# Nanobody variants against the TRIM60 B30.2/SPRY domain

The site on the B30.2/SPRY domain of mouse TRIM60 posed a problem of mixed chemistry. Tryptophan, tyrosine and phenylalanine rings lay among charged side chains and exposed loop backbone, so a binder had to cover nonpolar surface without stranding polar groups. All structures and outcomes here were computed, and none was tested by experiment.

Target sequence: LSLPAQYSGLSRIIKQFQADVTFDRDTAHPQLVISEDRKSVFYKEAWPCVCASPQKFHLWPALLGCKGFDSGRQYWEVKVGDKPRWTLGVCQAHFSGDWSNQSSGFWAIGRYAENSYVTYGPLRTEFLPVVRPSKVGIFLDYELGELSFYNMNDRSLLYTFRNSFTSTLWPYFYIGTDSESLEILTHPTPD

Starting nanobody: QVQLVESGGGLVQAGGSLRLSCAASGRTFNIYAYAWFRRAPGKEREFVAAIIVRDGETMYTDSVKGRFTISRDHAKNTVSLQMNSLRPEDTAVYYCAAADERNPHPKPSWSWGQGTRVTVSA

Numbering ran sequentially along each chain and followed no antibody scheme. Each mutant carried changes in the nanobody and was compared with the template, the best design up to that point.

## 1. Pro104Leu

Pro104Leu ranked lower than the starting template. This CDR3 proline had rested against target Trp60, Tyr120 and Tyr174, with a backbone hydrogen bond to target Tyr172. The mutant could not be placed reliably, but the compact, rigid ring probably suited that aromatic cluster better than a branched chain.

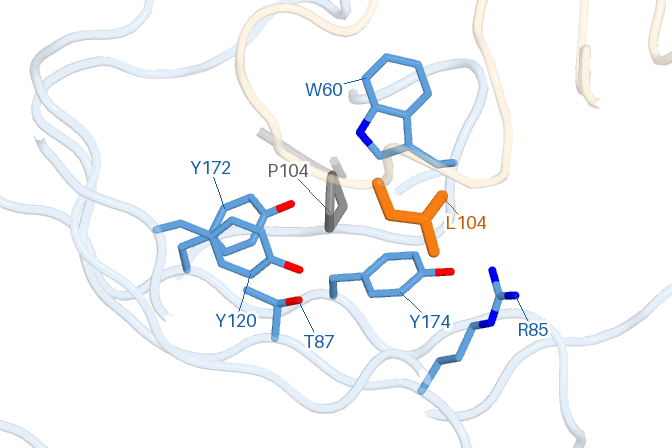
Pro104Leu (old side chain gray, new orange) is shown with target residues in blue, including Trp60, Tyr120, Tyr172 and Tyr174. Here and below, any dashes link polar atoms that lie close in one sampled model; a bond that most other predictions lack is treated as absent in the text.

## 2. Asp100Ile

Asp100Ile underperformed in silico. The CDR3 aspartate had only grazed target Trp60, and the mutant gave no dependable complex, so the contacts left the loss unexplained.

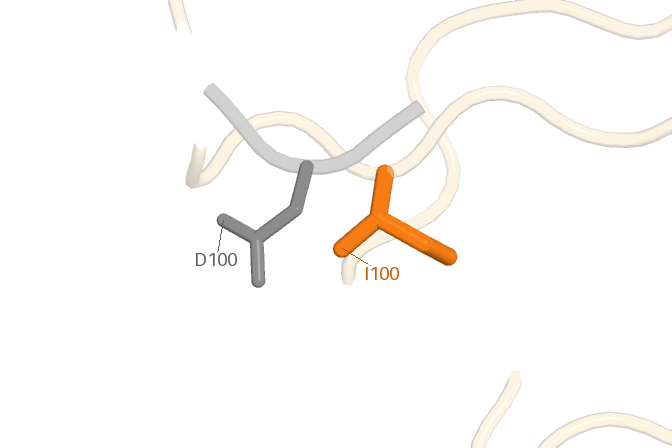
Asp100Ile is shown with no target residue near enough to draw.

## 3. Asp55Tyr

With Asp55Tyr, the design ranked lower. In CDR2, the aspartate had lain against target Trp47 and hydrogen-bonded to it. Tyrosine may have been too bulky there, although its placement was uncertain.

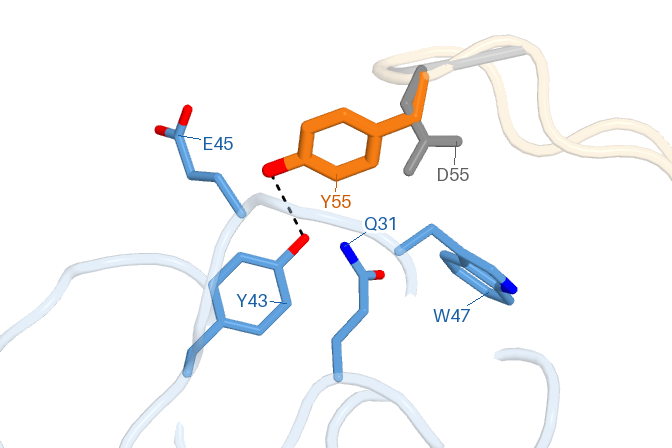
Asp55Tyr appears beside target Gln31, Tyr43, Glu45 and Trp47.

## 4. Lys107Met

The Lys107Met mutant ranked below the template. The CDR3 lysine had run alongside target Asn101 and Gln102. No trustworthy pose emerged for methionine, but those loop amides plausibly preferred a neighbor with a polar tip.

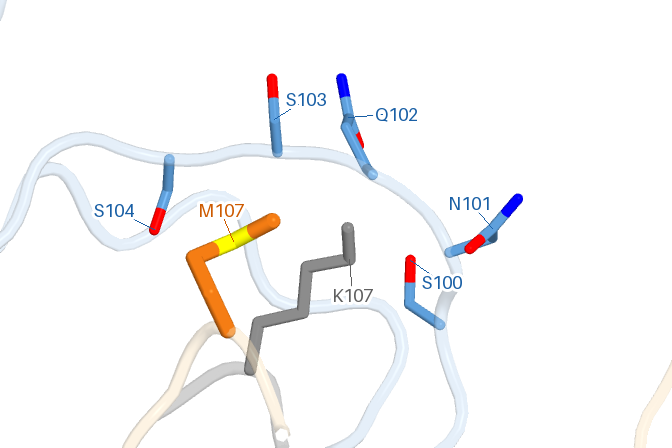
Lys107Met is overlaid on the template pose beside target residues Ser100 through Ser104.

## 5. Pro106Leu

Pro106Leu ranked far lower. This CDR3 proline had nestled among target Phe57, Cys91, Phe106 and Tyr172, whereas the mutant's binding mode was unresolved. Since leucine is also nonpolar, the drop suggested a need for proline's shape or backbone restraint.

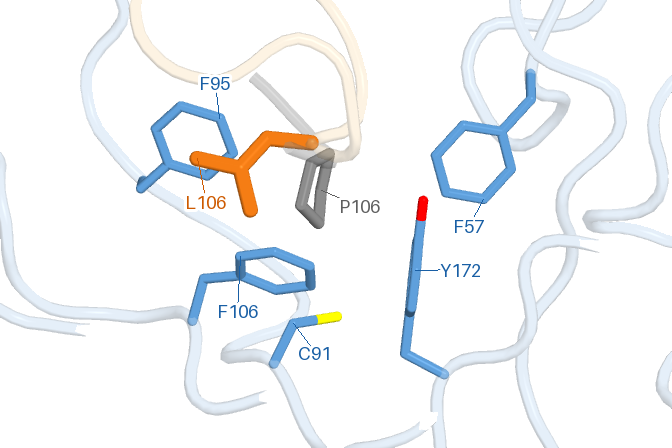
Pro106Leu is shown among target Phe57, Cys91, Phe95, Phe106 and Tyr172.

## 6. Met59Tyr

In CDR2, Met59Tyr underperformed the template in silico. Methionine had contacted target Trp47, His58 and Trp99. Its flexible chain perhaps fitted between those rings more easily than a rigid phenol, though the mutant's model was too uncertain to confirm this.

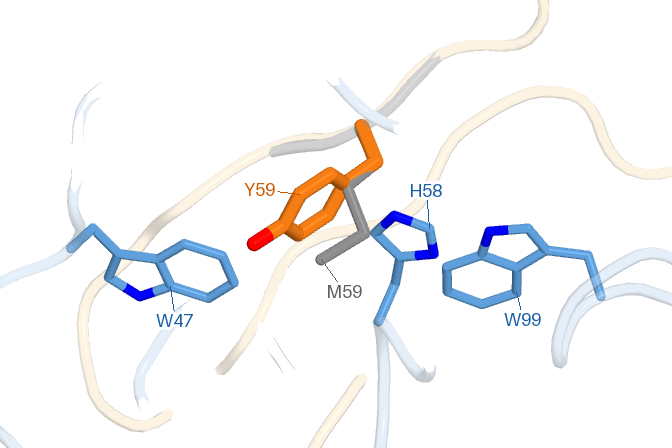
Met59Tyr is overlaid on the template pose with target Trp47, His58 and Trp99.

## 7. Pro106Val

Pro106Val fell far below the template in rank. No reliable arrangement replaced proline's contacts with target Phe57, Cys91, Phe106 and Tyr172. Valine is smaller than leucine, so excess bulk alone seemed an unlikely explanation for both losses.

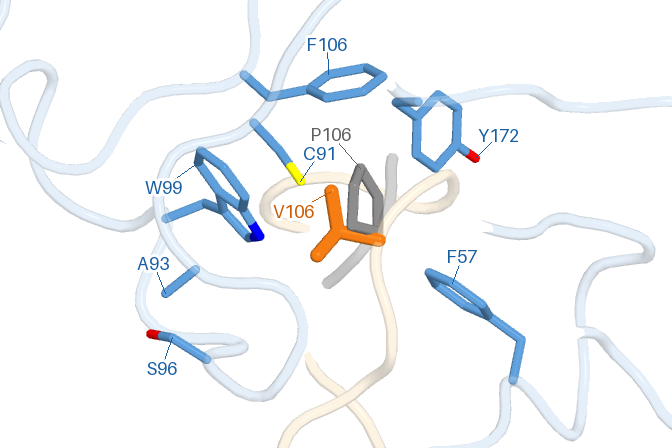
Pro106Val is shown with target residues including Phe57, Cys91, Phe106 and Tyr172.

## 8. Ile52Met/Glu101Trp

Ile52Met/Glu101Trp underperformed by a wide margin in silico. Binder Ile52 in CDR2 had only brushed target Trp47, His58 and Leu59, while binder Glu101 in CDR3 had formed a salt bridge with target Arg85. Losing that charge pair was a plausible cause, but the mutant could not be positioned with confidence and neither change was tested alone. The starting design remained the template.

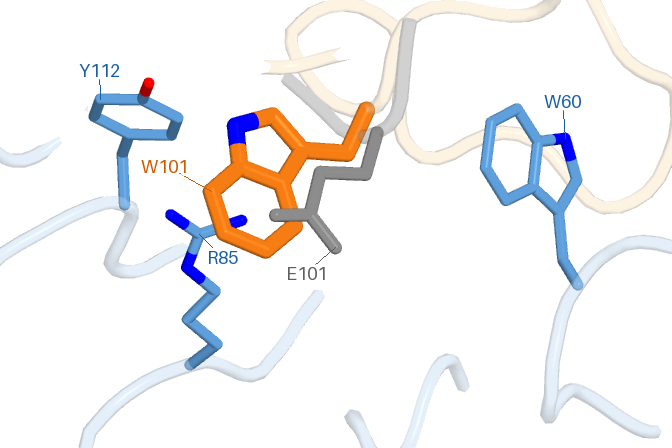
The Glu101Trp change is overlaid on the template pose near target Trp60, Arg85 and Tyr112.

## 9. His105Arg

His105Arg ranked far higher and became the template. Like histidine, the CDR3 arginine lay against target Phe106 and made a backbone hydrogen bond to target Trp60. It also hydrogen-bonded to the backbone of target Gly121, and nearby the backbone of binder Arg102 gained a hydrogen bond to target Arg124. Arginine's length and donor-rich tip apparently let it reach the target loop while preserving the existing fit.

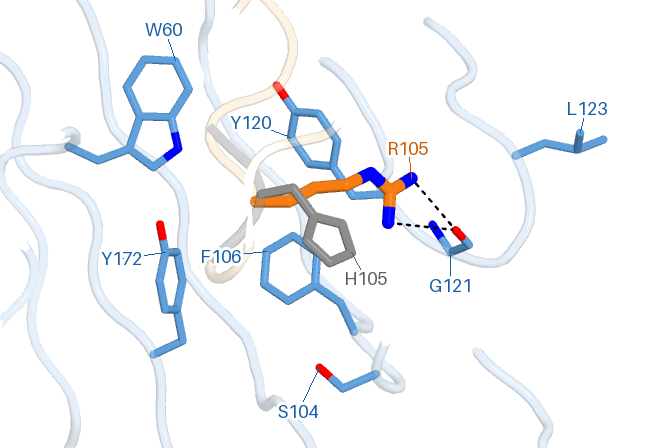
His105Arg is shown with target residues including Trp60, Phe106 and Gly121.

## 10. Tyr32Trp

Tyr32Trp outperformed the new template in silico and was carried forward. In that template, the CDR1 tyrosine had touched target Leu59 and Trp60 and hydrogen-bonded to the Leu59 backbone. Tryptophan kept these interactions and extended to target Pro61 and Thr177. The larger indole probably helped by covering more surface while still offering a hydrogen bond donor.

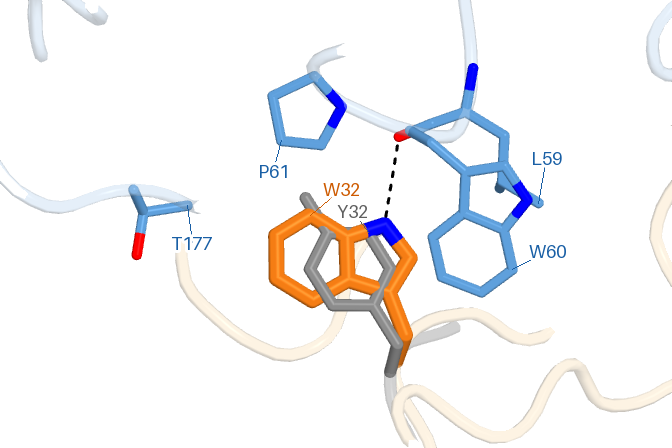
Tyr32Trp appears beside target Leu59, Trp60, Pro61 and Thr177.

## 11. Arg54His

Arg54His ranked lower, so arginine stayed. In CDR2 it had formed a salt bridge with target Glu45 and both touched and hydrogen-bonded to target Thr177. Histidine instead made hydrogen bonds to target Tyr43 and Glu45. The shorter, mostly neutral side chain seemingly could not make up for the lost charge pair and reach.

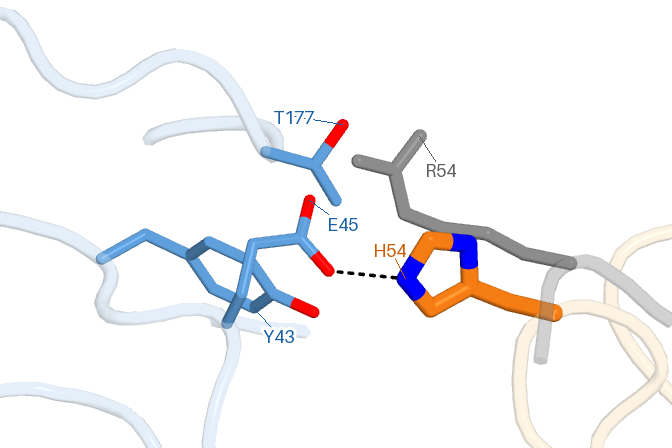
Arg54His is shown with target Tyr43, Glu45 and Thr177.

## 12. Pro106Leu

Repeated on the template carrying Tyr32Trp/His105Arg, Pro106Leu again ranked far lower. Proline had still occupied the pocket lined by target Phe57, Cys91, Phe106 and Tyr172, and the mutant again lacked a credible pose. Gains elsewhere did not appear to relax the demands of this position.

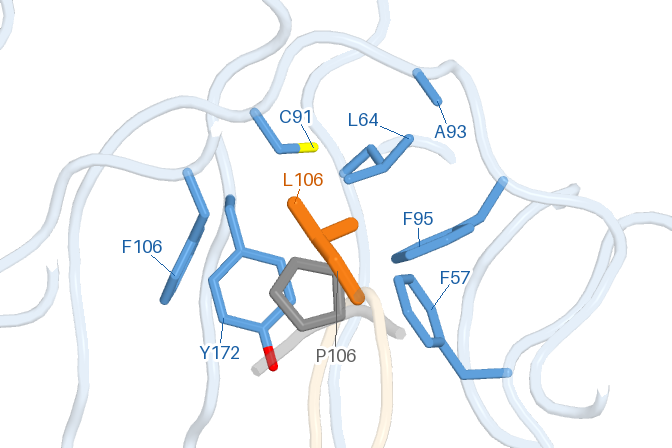
Pro106Leu is overlaid on the template pose among target residues including Phe57, Cys91, Phe106 and Tyr172.

## 13. Asp55Asn/Glu57Phe

The CDR2 mutant Asp55Asn/Glu57Phe ranked higher, and both changes entered the template. Binder Asn55 lost the aspartate's hydrogen bond to target Trp47 and only skimmed target Gln31 and Tyr43. Binder Phe57 lay against target Trp47, as glutamate had. A phenyl ring may have been a better partner for that indole, and shedding negative charge may have eased burial, but neither change could be credited separately.

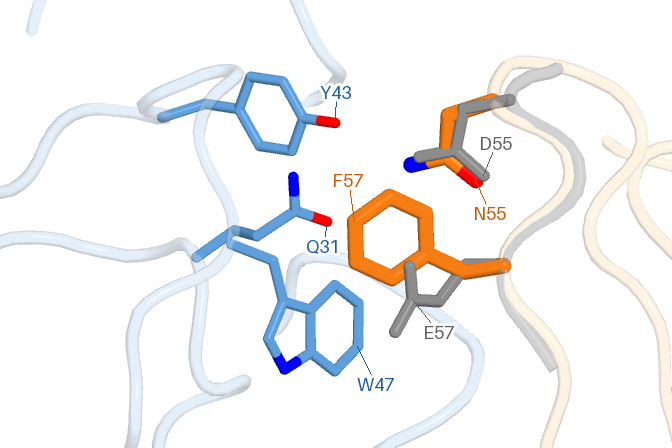
Asp55Asn/Glu57Phe appears with target Gln31, Tyr43 and Trp47.

## 14. Pro106Asn

Pro106Asn underperformed heavily in silico. Proline's contacts with target Phe57, Cys91, Phe106 and Tyr172 gave way to a poorly defined complex. Polar and nonpolar replacements had now fared similarly, pointing to the ring itself as the likely requirement.

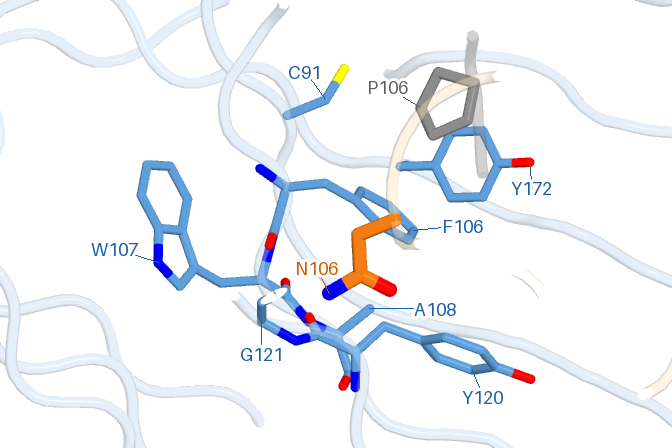
Pro106Asn is overlaid on the template pose near target residues including Cys91, Phe106, Tyr120 and Tyr172.

## 15. Ala99Tyr

Ala99Tyr ranked far below the template. Both alanine and tyrosine contacted target Trp60 from CDR3. In the mutant, binder Glu101 also met that tryptophan, but binder Arg105 lost its backbone hydrogen bond to it. The added bulk probably shifted the loop out of its favored alignment.

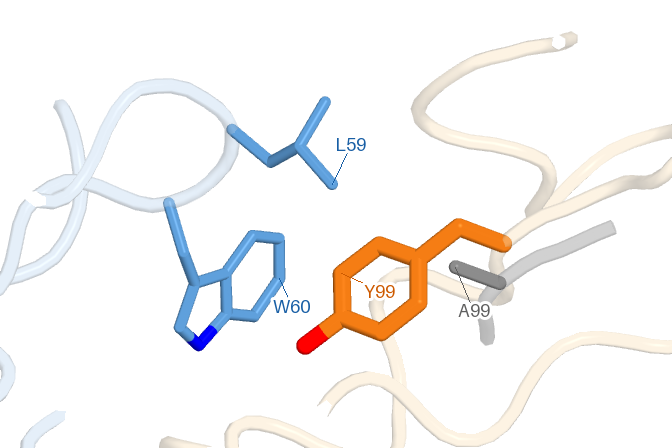
Ala99Tyr is shown beside target Leu59 and Trp60.

## Final design

The best design carried Tyr32Trp/Asp55Asn/Glu57Phe/His105Arg. It ranked far higher than the start, and its interface was predicted with confidence.

Final nanobody: QVQLVESGGGLVQAGGSLRLSCAASGRTFNIWAYAWFRRAPGKEREFVAAIIVRNGFTMYTDSVKGRFTISRDHAKNTVSLQMNSLRPEDTAVYYCAAADERNPRPKPSWSWGQGTRVTVSA

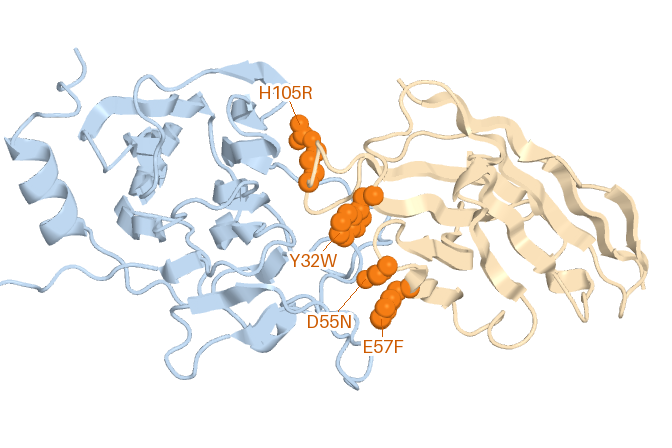
The final complex is shown with the target pale blue, the binder pale orange and the side chains that differ from the start as orange spheres.

## What the target asked of a binder

The predictions favored a CDR3 with Pro104 and Pro106 seated among the target's aromatic rings, a small side chain at binder position 99, and a long donor, Arg105, reaching the backbone of target Gly121.

Around that core they favored broad nonpolar contact: binder Trp32 over target Leu59, Trp60 and Pro61, flexible binder Met59 beside target Trp99, and binder Phe57, tested only together with Asn55, against target Trp47. Binder Phe47, Ala50, Pro108 and Trp110 also covered the target's Leu59 and Trp99 patch but were never varied. Charges were matched, with binder Arg54 facing target Glu45 and binder Glu101 facing target Arg85.

The models disfavored replacing binder Pro104 or, above all, Pro106, and placing tyrosine at binder positions 55, 59 or 99. Mutants that removed a salt bridge or made binder Asp100 or Lys107 nonpolar also ranked lower. Even on this aromatic surface, added rings appeared useful only where they fitted without disturbing the surrounding loops.